# Recognition of a LicD-family domain by a helical minibinder

The target is a LicD/FKTN/FKRP nucleotidyltransferase domain-containing protein from Bacteroidota, represented by this sequence: MNIDIKEAHRRMLYLLQSFDTVCKKHDIDYWLDYGTLLGAIRHQGFIPWDTDTDVGMLRSDYALFLEKGVPELPQDIFFQTPETEPAMAPWSWLVEARLRDRHSRYVPDKKTPAEPMQFGGLQLDLFIYDWDGKYENALSNSFERNLSESRIHLRLDEVEYLDTARFEGVEFPVPSGYDAYLTRCYGDYRTFPPEEERQIPEVVAWSV

The starting design is a minibinder of 75 residues: GLTLEELKTNLEDAKKKKEETEAMYEKRIEELKNSEDATPAKIARLQKKLSRFKVYAVDVIEKYEELIAEEEAKQ

The site combines acidic loops with exposed nonpolar side chains. The binder's first helix runs past the target's Trp131, Glu136, Leu156 and Glu160. Its second helix extends from the target's Glu160 and Tyr161, across Asp27 and Asp29, to a target helix spanning Arg59 to Leu64.

All structures and outcomes here are computed, so statements about binding describe a predicted interface that no experiment has tested. Each mutation is made in the binder, on the best design so far, called the working design.

## The first helix beside the target's Trp131

Valine in place of Met24 gives a predicted loss. The methionine lies against both Trp131 and Leu156 of the target, whereas valine reaches only the tryptophan. A long, flexible side chain probably fills this space better than a short, branched one, which is also less suited to a helix. Met24 stays.

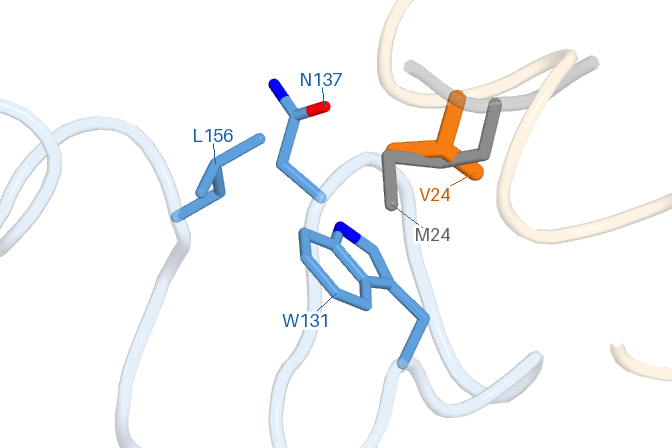
Valine (orange) in place of Met24 (gray), with the target's Trp131, Asn137 and Leu156 in blue. Dashes in these pictures mark polar contacts in a single prediction; the text follows the consensus of the predictions, so the two can differ.

Asparagine in place of Lys17 leaves the ranking about the same. The lysine's hydrogen bond to the backbone of target Trp131 disappears with nothing to replace it, and binder Arg28 stops resting against target Leu156. Neither contact seems essential, but the mutant offers no advantage and is set aside.

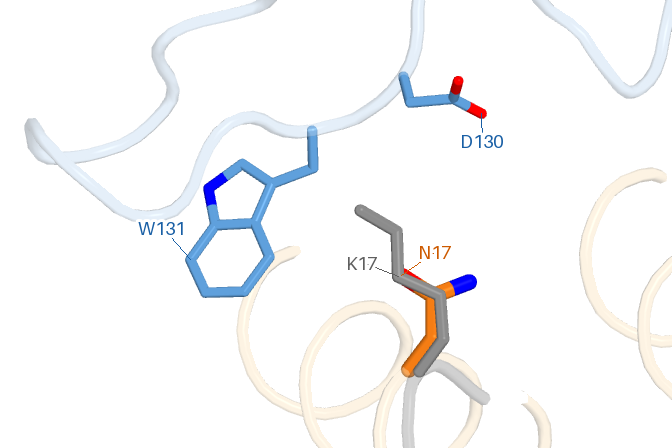
Asparagine in place of Lys17, with the target's Asp130 and Trp131.

Methionine in place of Glu20 has a neutral predicted effect. The glutamate leans on target Trp131, while methionine finds no lasting partner. Placing a nonpolar side chain near an aromatic ring does not ensure that they meet. The working design keeps Glu20.

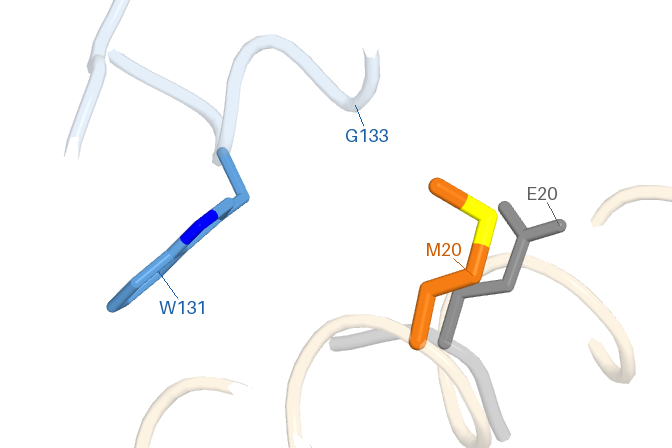
Methionine in place of Glu20, with the target's Trp131 and Gly133.

## Aromatic residues facing the target helix

Leucine in place of Phe53, on the second helix, ranks far lower and is discarded. The phenylalanine only grazes target Ser60, yet the mutant cannot be placed on the target with confidence. So light a contact does not explain the result. The ring may instead support the binder's own fold or position its neighbours.

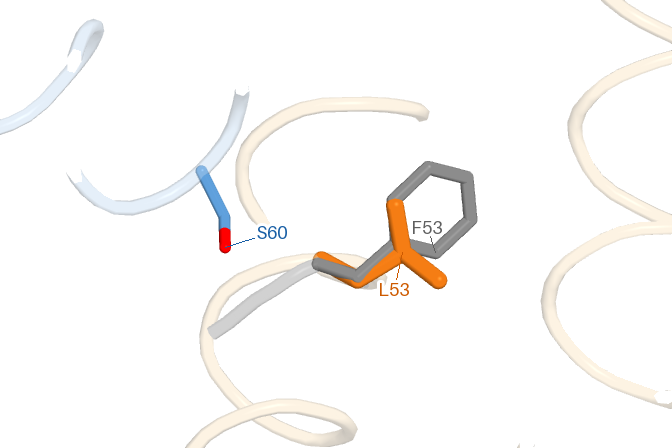
Leucine in place of Phe53, with the target's Ser60.

Histidine in place of Tyr56 is predicted to diminish binding. Tyrosine lies across Arg59, Ser60 and Ala63 of the target helix. Histidine still meets the arginine and alanine but loses the serine, suggesting that its smaller ring covers this surface less well. Tyr56 is retained.

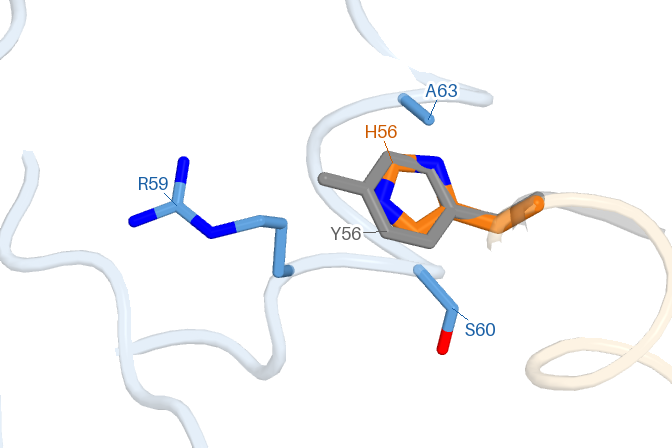
Histidine in place of Tyr56, with the target's Arg59, Ser60 and Ala63.

Glutamine in place of Tyr56 brings a large predicted loss and is also dropped. Where tyrosine covers the target helix, the mutant has no reliable modelled arrangement to inspect. The order of tyrosine, histidine and glutamine suggests that a broad aromatic face suits this spot, a smaller ring partly substitutes, and a flexible amide does not.

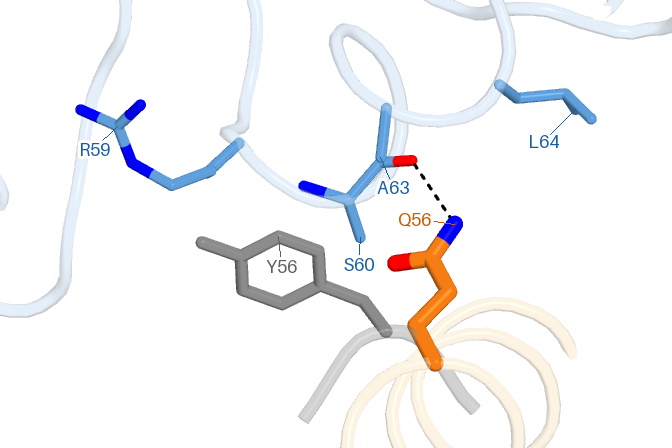
Glutamine in place of Tyr56, with the target's Arg59, Ser60, Ala63 and Leu64.

## Around the target's Glu160 and Tyr161

Arginine in place of Lys42, on the second helix, gives a predicted gain and enters the working design. Lysine rests against target Tyr161, and arginine only brushes it in this model, so the contacts do not account for the improvement. The mutation does preserve a positive charge near an acidic part of the target.

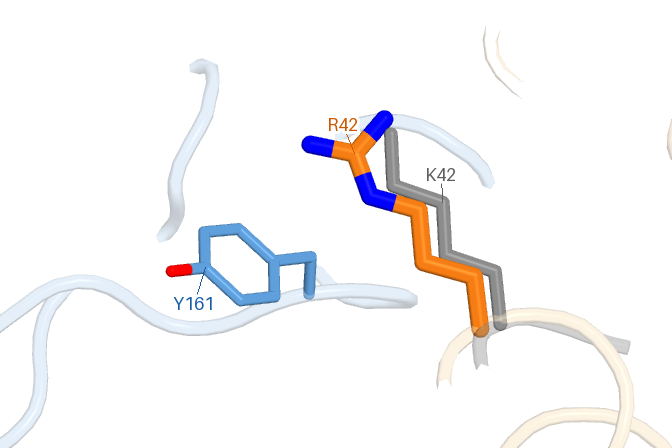
Arginine in place of Lys42, with the target's Tyr161.

With glutamine in place of Arg28, the predicted effect is strongly negative. From the first helix, arginine lies against the target's Leu156 and Glu160 and forms a salt bridge with the latter. The mutant yields no trustworthy complex. Glutamine is shorter and uncharged, so loss of the ion pair is a plausible cause. Arg28 remains.

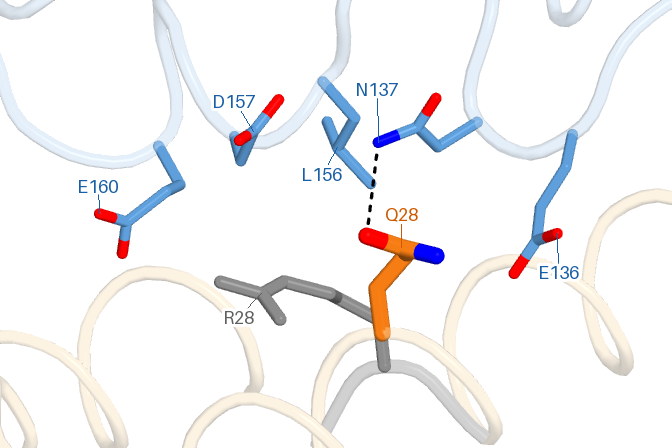
Glutamine in place of Arg28, with the target's Glu136, Asn137, Leu156, Asp157 and Glu160.

Glutamate in place of Arg42 ranks far lower, and the arginine is kept. Although arginine has only a light contact with target Tyr161 to lose, the position of the whole binder becomes uncertain. Both lysine and arginine fare much better than glutamate here, which points to a preference for positive charge, perhaps because target Glu160 is nearby.

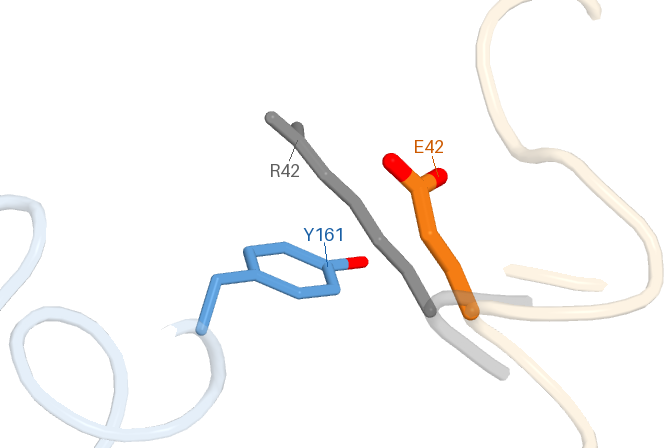
Glutamate in place of Arg42, with the target's Tyr161.

## Between the target's Trp131 and Leu156

Histidine in place of Met24 is predicted to diminish binding sharply and is rejected. In the current working design, methionine makes steady contact only with target Trp131. Histidine touches that residue along with the target's Asn137 and Leu156, so wider contact is not necessarily better contact. A rigid, polar ring probably fits poorly between these nonpolar side chains.

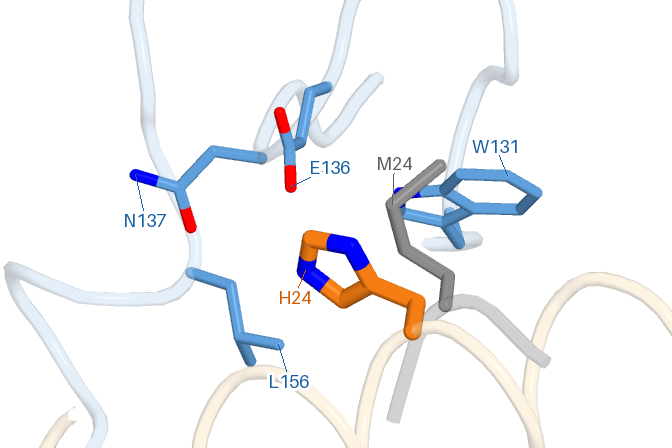
Histidine in place of Met24, with the target's Trp131, Glu136, Asn137 and Leu156.

Valine in place of Met24, now tested with Arg42 present, again ranks lower. This time both side chains meet only target Trp131, so a missing contact with Leu156 cannot be the whole explanation for valine's performance. Methionine stays, and its advantage over both valine and histidine may lie in being at once nonpolar, adaptable in shape and comfortable in a helix.

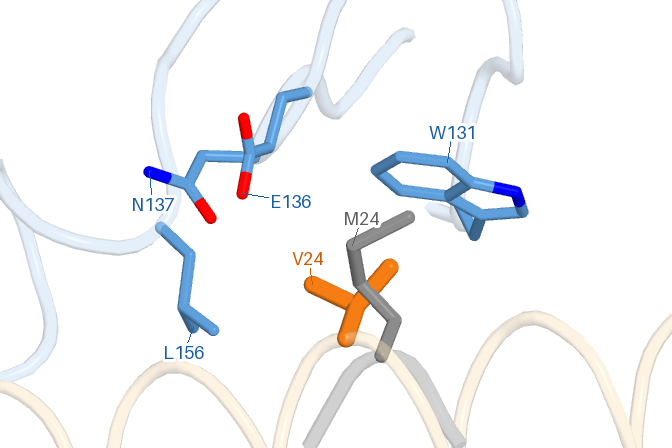
Valine in place of Met24, with the target's Trp131, Glu136, Asn137 and Leu156.

## The margins of the second helix

Glutamate in place of Ala41 has a positive predicted effect and is carried forward with Arg42. Neither residue holds a steady contact with the target, and elsewhere the salt bridge from binder Lys27 to target Glu136 is lost. These contacts leave the gain unexplained.

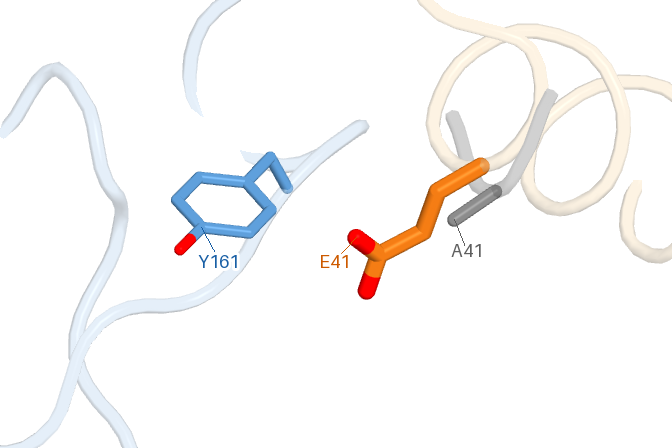
Glutamate in place of Ala41, with the target's Tyr161.

Lysine in place of Ala69 makes no appreciable difference to the ranking and is not adopted. The position lies away from the target with either side chain. The bridge between binder Lys27 and target Glu136 returns without evident benefit, suggesting that it contributes little.

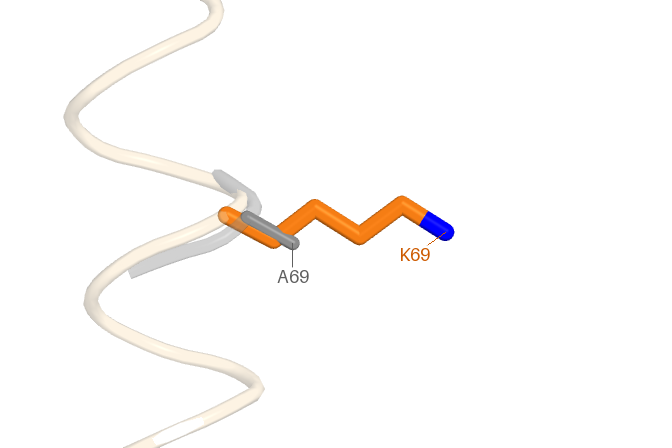
Lysine in place of Ala69, with no target residue close enough to be drawn.

Methionine in place of Phe53 produces a predicted loss. Both side chains just skim target Ser60, and the mutant even regains the bridge from binder Lys27 to target Glu136, so the interface offers no clear cause. Since methionine and leucine both fall short, nonpolar character alone seems insufficient, and the ring's size or shape may matter. Phe53 is retained.

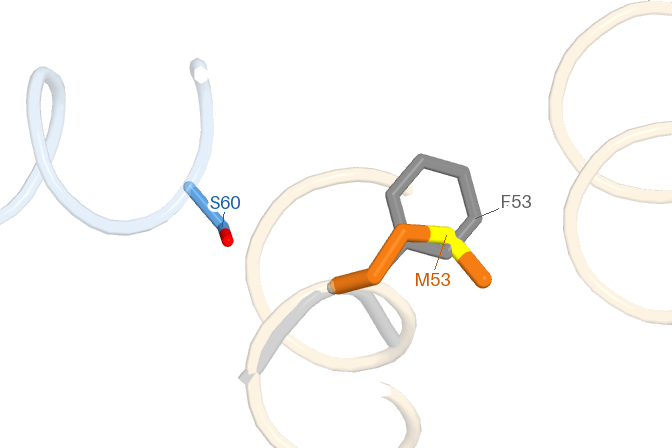
Methionine in place of Phe53, with the target's Ser60.

## The acidic surface around the target's Asp29 and Glu160

Alanine in place of Arg45 is predicted to boost binding and joins the working design. The arginine, on the second helix, forms a salt bridge with target Asp29, donates a hydrogen bond to the backbone of target Glu160 and lies against target Tyr161. Alanine makes only glancing contact with Glu160 and Tyr161.

Its neighbours, however, rearrange. Binder Lys48 gains a salt bridge to target Asp29, while binder Lys49 gives up that aspartate and forms hydrogen bonds to the backbone of the target's Val159 and Glu160. Binder Arg28 loses its close packing with Glu160 but keeps the ion pair. Removing the bulky arginine may let the lysines settle into better positions, a reminder that a residue rich in contacts can still be worth replacing.

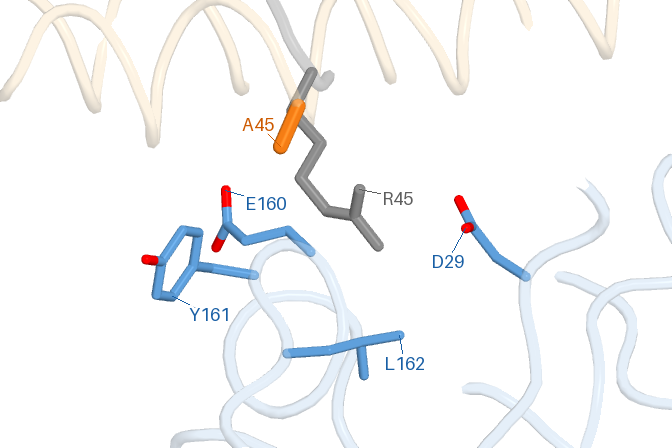
Alanine in place of Arg45, with the target's Asp29, Glu160, Tyr161 and Leu162.

Tyrosine in place of Arg28 causes a large predicted loss and is not kept. The salt bridge to target Glu160 gives way to a hydrogen bond with target Asn137 and packing against Asn137 and Leu156. Binder Arg42 leaves target Tyr161 and pairs with Glu160, apparently without making up the difference. As with glutamine, the likely lesson is that position 28 needs a positive charge within reach of that glutamate.

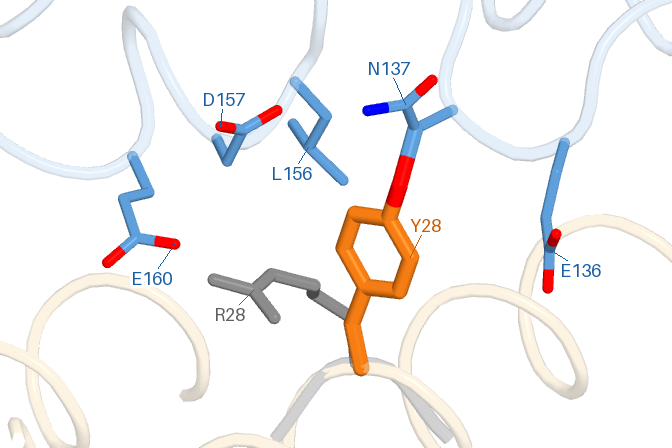
Tyrosine in place of Arg28, with the target's Glu136, Asn137, Leu156, Asp157 and Glu160.

Alanine in place of Glu41, a return to the starting residue, ranks about level with the working design. Either side chain now lightly touches target Tyr161. Glu41 stays, although its earlier advantage is no longer apparent. That advantage may have depended on Arg45, a helical turn away in the binder, but the target contacts cannot establish this.

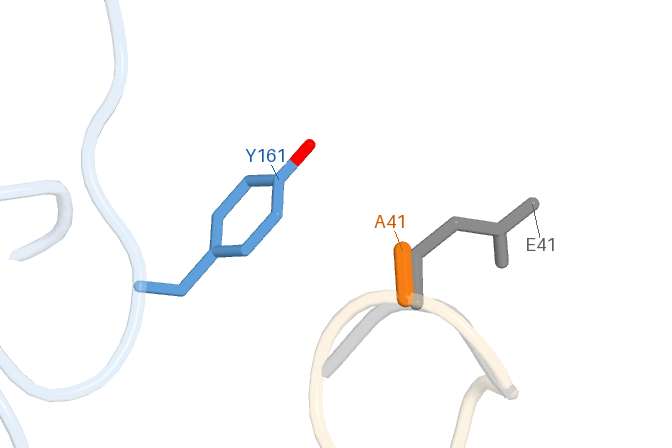
Alanine in place of Glu41, with the target's Tyr161.

For glutamate in place of Lys49, the predicted effect is strongly negative. Lysine lies along the target's Leu58 and Glu160 and donates hydrogen bonds to the backbone of Val159 and Glu160. Glutamate still meets Leu58, but it cannot donate those bonds and brings its negative charge close to the target's Asp29 and Asp61. Lost bonding and repulsion probably both contribute, outweighing new contacts from binder Arg28 and Leu46 to target Leu156. Lys49 remains.

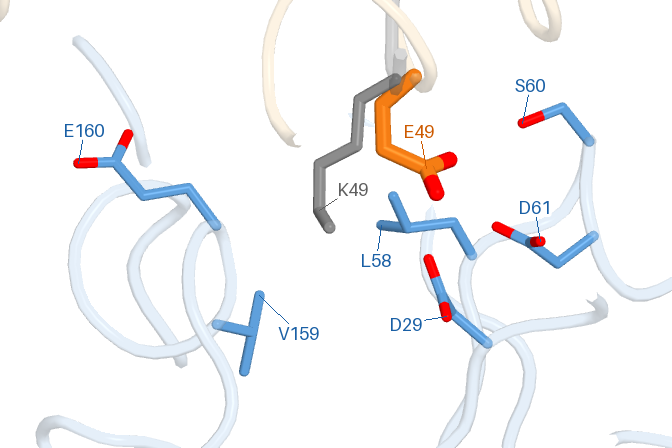
Glutamate in place of Lys49, with the target's Asp29, Leu58, Ser60, Asp61, Val159 and Glu160.

## The interface as a whole

The best design carries glutamate in place of Ala41, arginine in place of Lys42 and alanine in place of Arg45. It ranks far higher than the starting design, and its interface is predicted with confidence.

Its sequence is: GLTLEELKTNLEDAKKKKEETEAMYEKRIEELKNSEDATPERIAALQKKLSRFKVYAVDVIEKYEELIAEEEAKQ

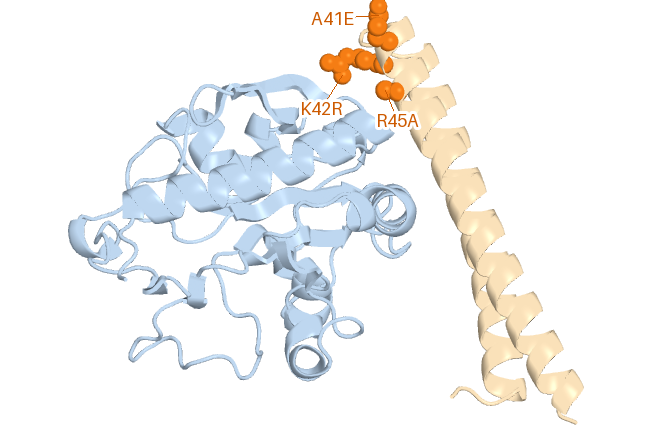
The final complex, with the target pale blue, the binder pale orange and the mutated side chains Glu41, Arg42 and Ala45 as orange spheres.

The predictions favor a binder that meets this acidic site with well-placed positive side chains. Binder Arg28 pairs with target Glu160, Lys49 reaches the target backbone at Val159 and Glu160, and arginine is the best residue tried at position 42, beside target Tyr161. Binder Lys48 and Arg52 engage the target's aspartates, although neither is tested by mutation. Positive charge is not favored everywhere: at position 45, a small alanine is preferred to arginine.

Around this charged centre, the predictions favor a flexible, nonpolar methionine at binder position 24 against the target's Trp131 and Leu156, a broad tyrosine ring at 56 across the target helix, and phenylalanine at 53 despite its slight contact. Binder positions 17, 20 and 69 tolerate the mutations tried, as does 41 once Ala45 is present. The choices to avoid are acidic residues at 42 and 49, neutral replacements for Arg28, valine or histidine at 24, and smaller or nonaromatic side chains at 53 and 56.